The binder covers a patch of a bacterial Roadblock/LAMTOR2 domain-containing protein where an exposed strand, a loop bearing a phenylalanine and a charged helix lie together. The binder is a nanobody, numbered sequentially along its chain. Every structure and outcome here is computed, and none is measured in a laboratory.

Target sequence: MKIDDFTKIPRVLGAGLVSEDGFIIEGQAKFEYDTEKLGAIAARVVNRIKNSLGVAKASAIIYTKDNVLFLRDSADGIAFVICQKDANVGLVKIRLDKFA

Starting nanobody: EVQLVESGGGLVEAGGSLRLSCVASGLTFSRSSIAWFRQVPGQEREFVSHISRLDGSTYYADSVKGRFTISRDNAKNAMYLQMNELKPDDTAVYYCAAVDVRLTDSGLYTFKLFWGQGTQVTVSS

A model of the two together, with the target as the first chain:
Amino acid sequence: MKIDDFTKIPRVLGAGLVSEDGFIIEGQAKFEYDTEKLGAIAARVVNRIKNSLGVAKASAIIYTKDNVLFLRDSADGIAFVICQKDANVGLVKIRLDKFA
Amino acid sequence: EVQLVESGGGLVEAGGSLRLSCVASGLTFSRSSIAWFRQVPGQEREFVSHISRLDGSTYYADSVKGRFTISRDNAKNAMYLQMNELKPDDTAVYYCAAVDVRLTDSGLYTFKLFWGQGTQVTVSS
């Protein structure tokens, strides 16, 4: 599953892969600015969870007023997907769980 | 064609300094997120430092903070890493990296990472 396959899912706004320090490795989005900012946030959130719980890997689904944000550790970094609130959360999660 | 070319690596005694350079063609550093990474053979690449495309802010790995300084010269389309107080643990191949942002015909923004070929830094004790 490639990062650019996620924007083909209805109501997905963007997806990307970031380093643990928040540097964008690759990504695709319907908006330029927010993808890099969301990537930096994704790295901070995942690292905080791992440090607080003493675990090597973490994933999260975060609901906001307008959006759903998916975060997942992977071998190549931290993957993130941002969607509109009415997106198919189950489909996005299944696809993200198959992301290497 | 995007090309990133590093230079300035070499052998230096512990406590010494080196200045790495990276010159780009095919992309514009002033509009790119740009970074230095390093790699020891048999290990994953490690983040060293980066300049954000969005606001020009600089970031450093904890292991180099206070000793390394990243900078950019937009007129020369070049990035630099000033490395001071070098330690044997800094021995690695140093890679220049840049994230190019493009707008596709379908109206999507894509972010693509490009790498240089690397320059060896060896710090003797």

At the start, CDR3 pairs with the target's backbone at Gly27 and Ala29, while several binder side chains surround the target's Phe23. All mutations are in the binder.

## L108D, K112R and L113R

In CDR3, Leu108 contacts target Gln28 and Lys30, Lys112 grazes target Ile25, and Leu113 rests on target Phe23 and Ile25. Do these mutations make a better predicted binder?

Yes, and all three are carried forward. Asp108 hydrogen-bonds to Gln28 and forms a salt bridge with Lys30. Arg113 keeps leucine's packing and adds a backbone hydrogen bond to Ile25, while Arg112 remains peripheral. The new polar bonds may help, but no single mutation can be credited.

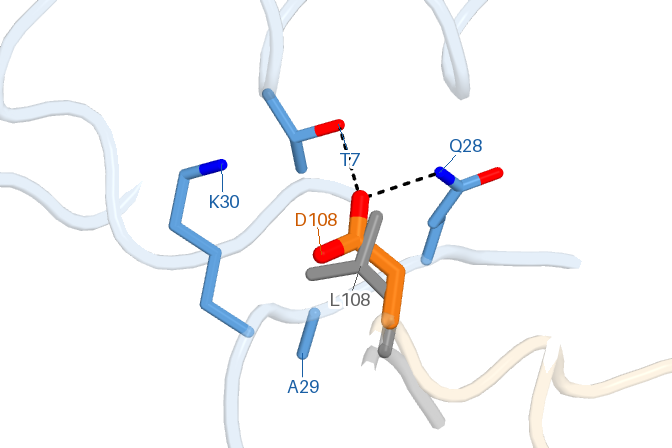
L108D beside target Gln28 and Lys30, with the old side chain gray, the new one orange and target residues blue. Only one of the repeated predictions is pictured each time, with dashes for its possible hydrogen bonds; the description keeps to bonds found in a majority of the models.

## I51M, R53V and Y109H

In CDR2, Ile51 has no lasting contact and Arg53 pairs with target Glu32. Tyr109 lies along target Lys30 to Glu32. Would skipping this variant mean missing a better binder?

No, predicted binding declines. Val53 loses the salt bridge and His109 loses Lys30; either could matter. Met51 stays out of contact.

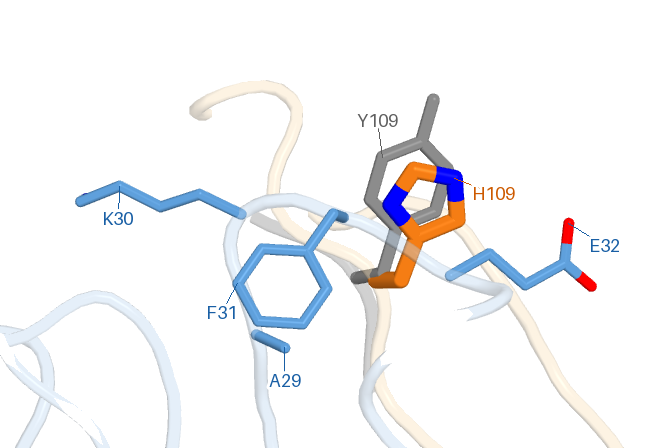
Y109H with target Ala29 to Glu32.

## V99A, Y109G and F111Y

Val99 touches target Phe23 and Ile24, while Tyr109 and Phe111 pair with the target strand. Would these CDR3 mutations likely compromise the hold?

Yes, severely: no reliable pose is predicted. Lost packing at 99 and 109 and an added hydroxyl at 111 are all possible causes.

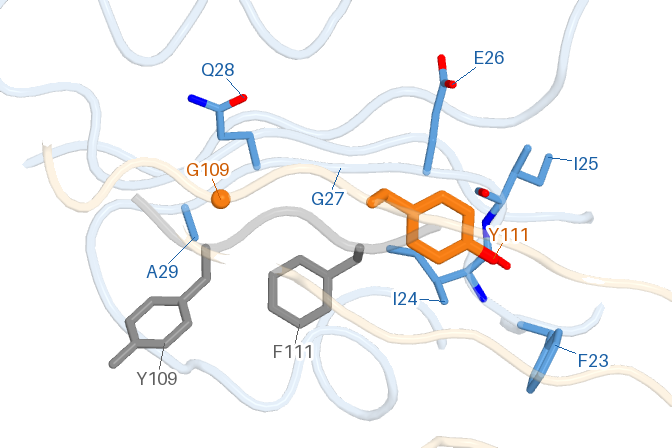
F111Y and Y109G laid onto the earlier pose, beside target Phe23 to Ala29.

## R113Q

Arg113 packs against target Phe23 and Ile25 and bonds to the latter's backbone. Is glutamine likely to harm binding?

Yes, greatly, with no dependable pose predicted. Leucine also packed here, so glutamine may offer too little nonpolar surface.

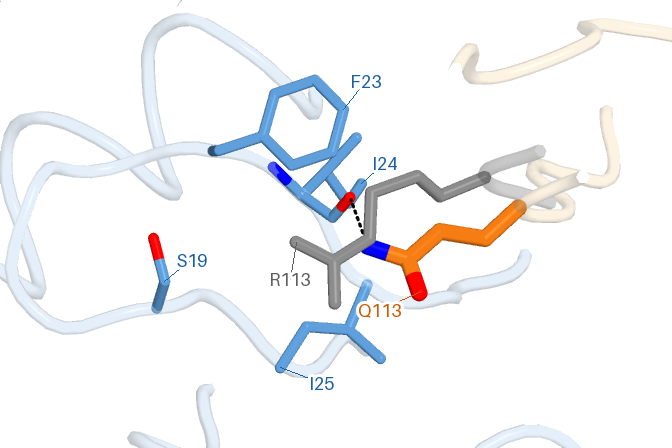
R113Q near target Phe23 and Ile25.

## S33A and S52W

Ser33 in CDR1 hydrogen-bonds to target Glu36, and Ser52 in CDR2 brushes target Asp34 and Glu36. Does this pair improve on the best design so far?

Yes, predicted binding improves, and both are kept. Ala33 touches target Phe23, while Trp52 covers Glu36 and Ala40 on the helix. Together, the added packing seems to outweigh the lost hydrogen bond.

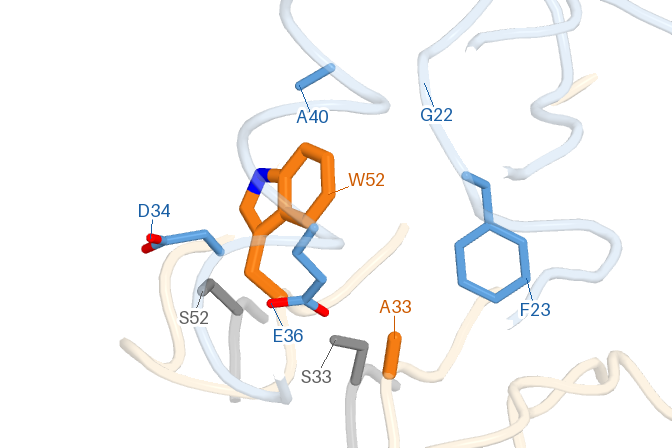
S52W and S33A with target Phe23, Glu36 and Ala40.

## A97L

Ala97, at the base of CDR3, touches target Phe23. Would passing over leucine mean missing a better binder?

No, predicted binding falls sharply. Leu97 still reaches Phe23, but binder Phe37 and Arg113 lose it, and Arg113's backbone bond breaks. The extra bulk probably crowds the pocket.

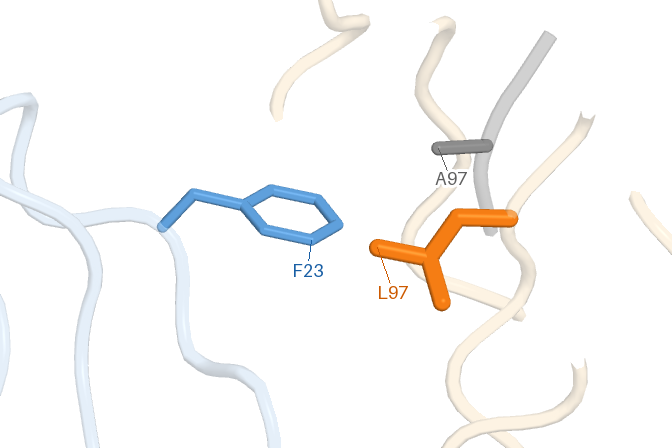
A97L beside target Phe23.

## L54I

Leu54 in CDR2 rests on target Tyr33. Would isoleucine likely weaken the hold?

No, the modelled hold tightens, and L54I is retained. Ile54 keeps Tyr33, adds target Glu36 and Lys37, and makes a backbone hydrogen bond to Glu36. Binder His50 also gains a bond to target Asp21. Branching nearer the backbone may seat CDR2 better against the helix.

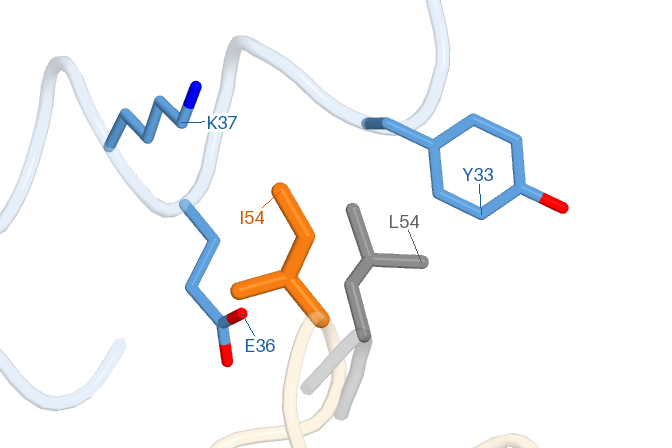
L54I with target Tyr33, Glu36 and Lys37.

## D108Y

Asp108 bonds to target Gln28 and Lys30. Is tyrosine likely to be harmful?

No, it is predicted to be neutral, and Asp108 stays. Tyr108 loses both polar bonds but packs on target Thr7 and Gln28 to Lys30. Broader packing apparently compensates, so the salt bridge is replaceable.

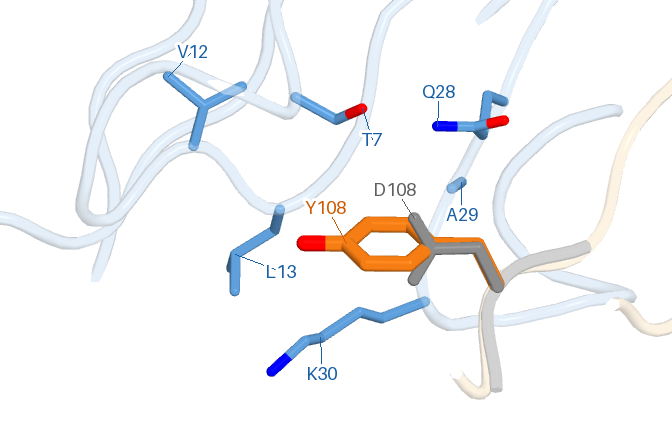
D108Y near target Thr7, Gln28 and Lys30.

## R53Y and D108S

Arg53 and Asp108 form salt bridges with target Glu32 and Lys30, respectively. Do these mutations make a better binder?

No, a worse one is predicted. Tyr53 hydrogen-bonds to Glu32, and Ser108 touches only target Gln28. Both bridges disappear, and serine probably lacks the bulk to compensate at 108.

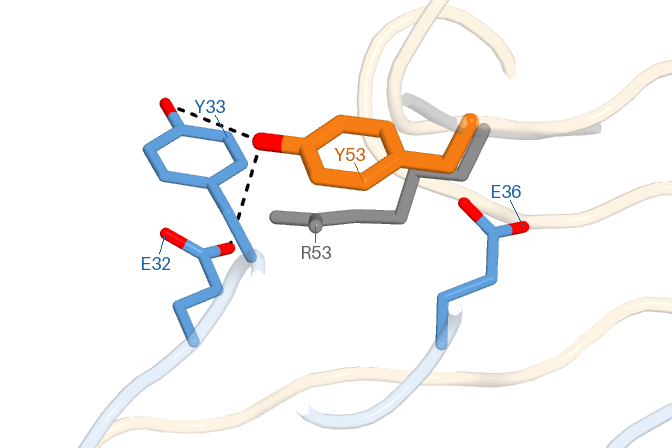
R53Y with target Glu32, Tyr33 and Glu36.

## W52K and A97V

Trp52 covers target Gly22, Glu36 and Ala40, and Ala97 meets target Phe23. Would leaving this variant out forfeit a better binder?

No, predicted binding is far worse, without a trustworthy pose. Valine may crowd Phe23 as leucine seemed to, and lysine lacks tryptophan's broad face.

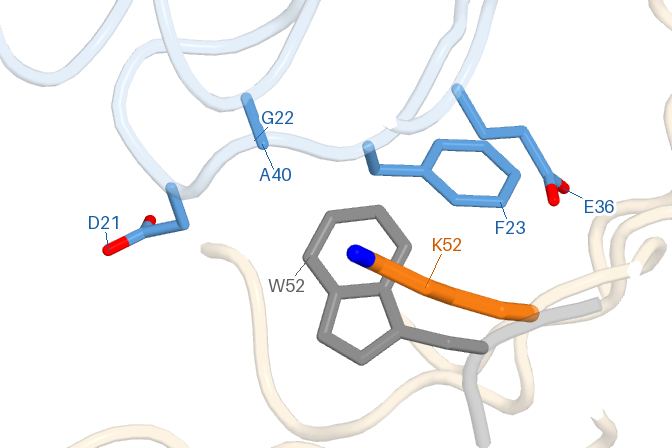
W52K near target Gly22, Glu36 and Ala40.

## W52R, D108I and F111Y

Trp52 lies on the target helix, Asp108 pairs with target Lys30, and Phe111 touches target Ile24, Gly27, Glu32 and Thr35. Would these mutations compromise the hold?

Yes, the modelled hold weakens greatly. Arg52 gains a salt bridge to target Asp34 but leaves Gly22 and Ala40. Ile108 only packs, and Tyr111 loses Glu32. The new charge pair apparently cannot offset the combined losses.

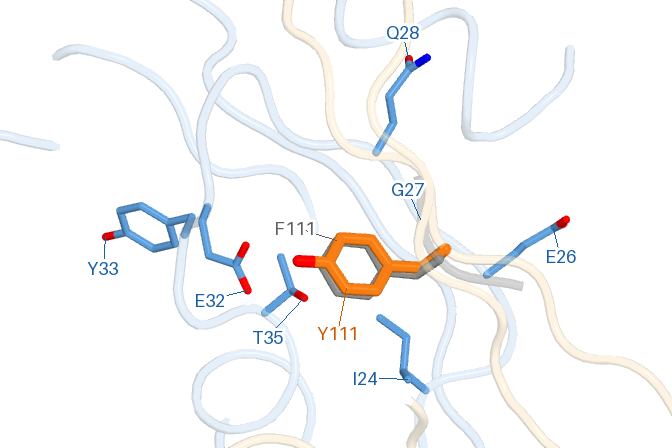
F111Y among target Ile24, Gly27, Glu32 and Thr35.

## A33V

Binder Ala33 sits against target Phe23. Is valine likely to harm binding?

Yes, the predicted loss is large. Val33 additionally touches target Glu36, while Ile54 loses its backbone bond to Glu36 and its contact with target Lys37. Two extra methyl groups may be enough to displace CDR2.

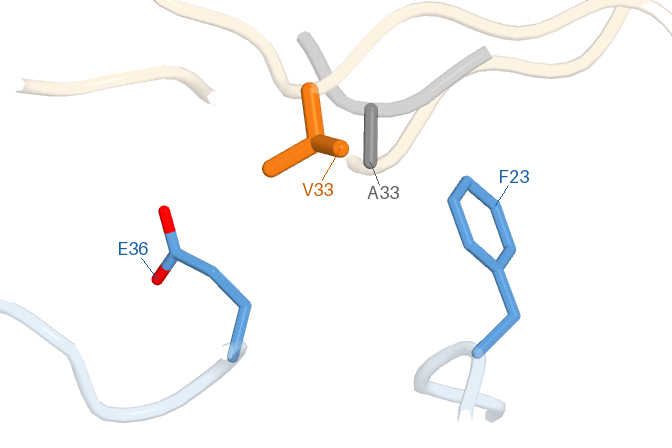
A33V with target Phe23 and Glu36.

## T110I

Thr110 in CDR3 rests on target Gln28. Does isoleucine make a better binder?

No, the prediction is about the same, so Thr110 remains. Ile110 makes the same contact, suggesting that the hydroxyl contributes little.

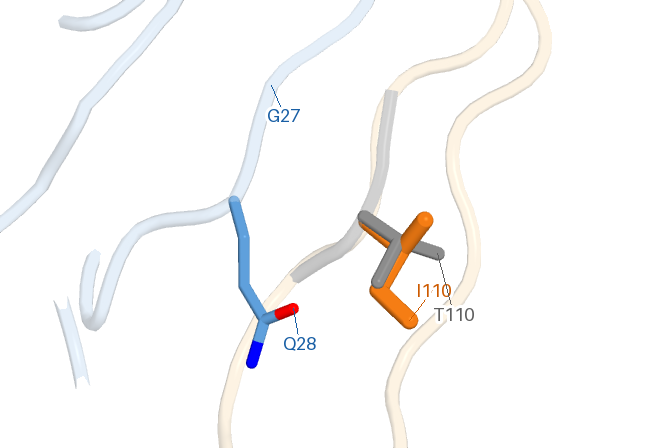
T110I beside target Gly27 and Gln28.

## I34V and V101H

Ile34 in CDR1 grazes target Phe23, and Val101 in CDR3 touches target Glu32. Would dropping this variant mean missing an improvement?

No, predicted binding declines. Val34 still grazes Phe23, but His101 makes no stable contact and binder Arg53 no longer packs on Glu32. Poorer coverage of that glutamate may contribute.

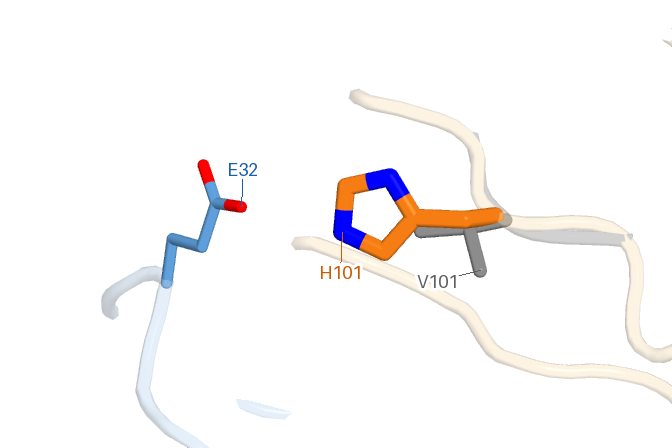
V101H near target Glu32.

## I34V and A97G

Ile34 skims target Phe23, while Ala97 packs against it. Would shrinking both likely loosen the hold?

Yes, the predicted hold weakens. Val34 and Gly97 hardly reach Phe23, and binder Ala33 loses it. The pocket may be underfilled, though I34V appears in both of these weaker variants and could share responsibility.

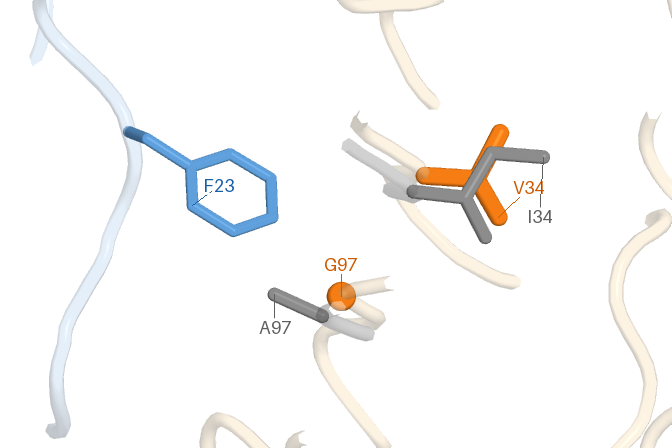
A97G and I34V beside target Phe23.

## I34T, D108E and F111L

Ile34 is at the edge of target Phe23, Asp108 pairs with target Lys30, and Phe111 spans the target's strand and helix. Are these mutations likely to be harmful?

Yes, predicted binding is worse. Glu108 hydrogen-bonds to target Thr7 and Gln28 but loses the salt bridge, and Leu111 loses target Glu32. Thr34's contact is unchanged. Leucine may fill its site less well, but its effect is not isolated.

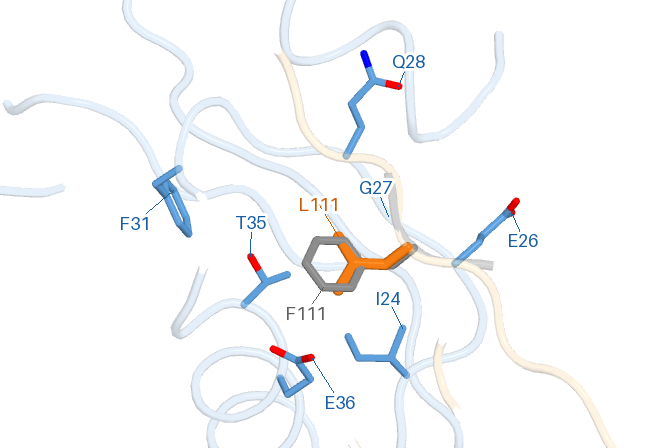
F111L among target Ile24, Gly27 and Thr35.

## A33V, T110Y and F111H

Ala33 touches target Phe23, Thr110 touches target Gln28, and Phe111 lies between target Ile24 and Thr35. Do these mutations make a better binder?

No, a far worse one is predicted. Tyr110 hydrogen-bonds to target Glu26 and His111 to target Thr35 and Glu36, but His111 leaves Ile24 and Val33 leaves Phe23. A33V was damaging alone and could explain much of this.

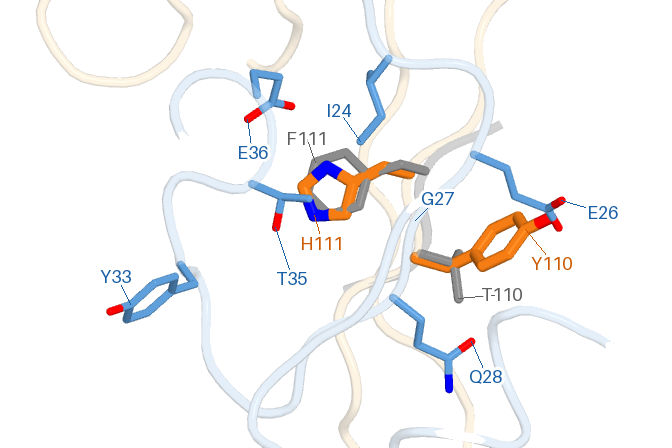
F111H and T110Y with target Ile24, Glu26, Thr35 and Glu36.

## What this target wants

The best design carries S33A, S52W, L54I, L108D, K112R and L113R. It has a confidently modelled interface and is predicted to bind far better than the start.

Final nanobody: EVQLVESGGGLVEAGGSLRLSCVASGLTFSRSAIAWFRQVPGQEREFVSHIWRIDGSTYYADSVKGRFTISRDNAKNAMYLQMNELKPDDTAVYYCAAVDVRLTDSGDYTFRRFWGQGTQVTVSS

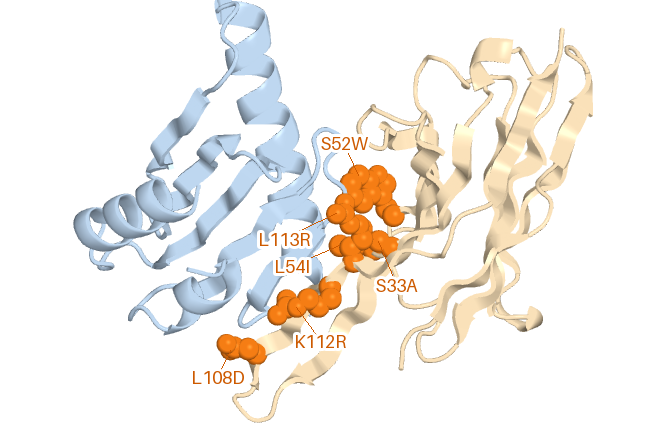
The final complex, with the target pale blue, the binder pale orange and side chains differing from the start as orange spheres.

The predictions favor a close-fitting pocket for target Phe23, lined by binder Ala33, Ala35, Phe37, His50, Ala97, Val99 and Arg113. Alanine suits 33 and 97, where larger side chains fare badly. Position 113 appears to need a side chain that packs well, with arginine preferred over glutamine.

Against the target helix, they favor tryptophan at binder position 52, arginine at 53 facing target Glu32, and isoleucine at 54. Along the strand, they favor keeping the backbone pairing of binder residues 109, 111 and 113, with Tyr109 and Phe111 supplying aromatic packing, although these two were only changed alongside other mutations. There is more freedom at 108, which accepts aspartate or tyrosine, and at 110, which accepts threonine or isoleucine. The main things to avoid are crowding the Phe23 pocket and giving up aromatic packing at 52 or 111 for extra polar bonds.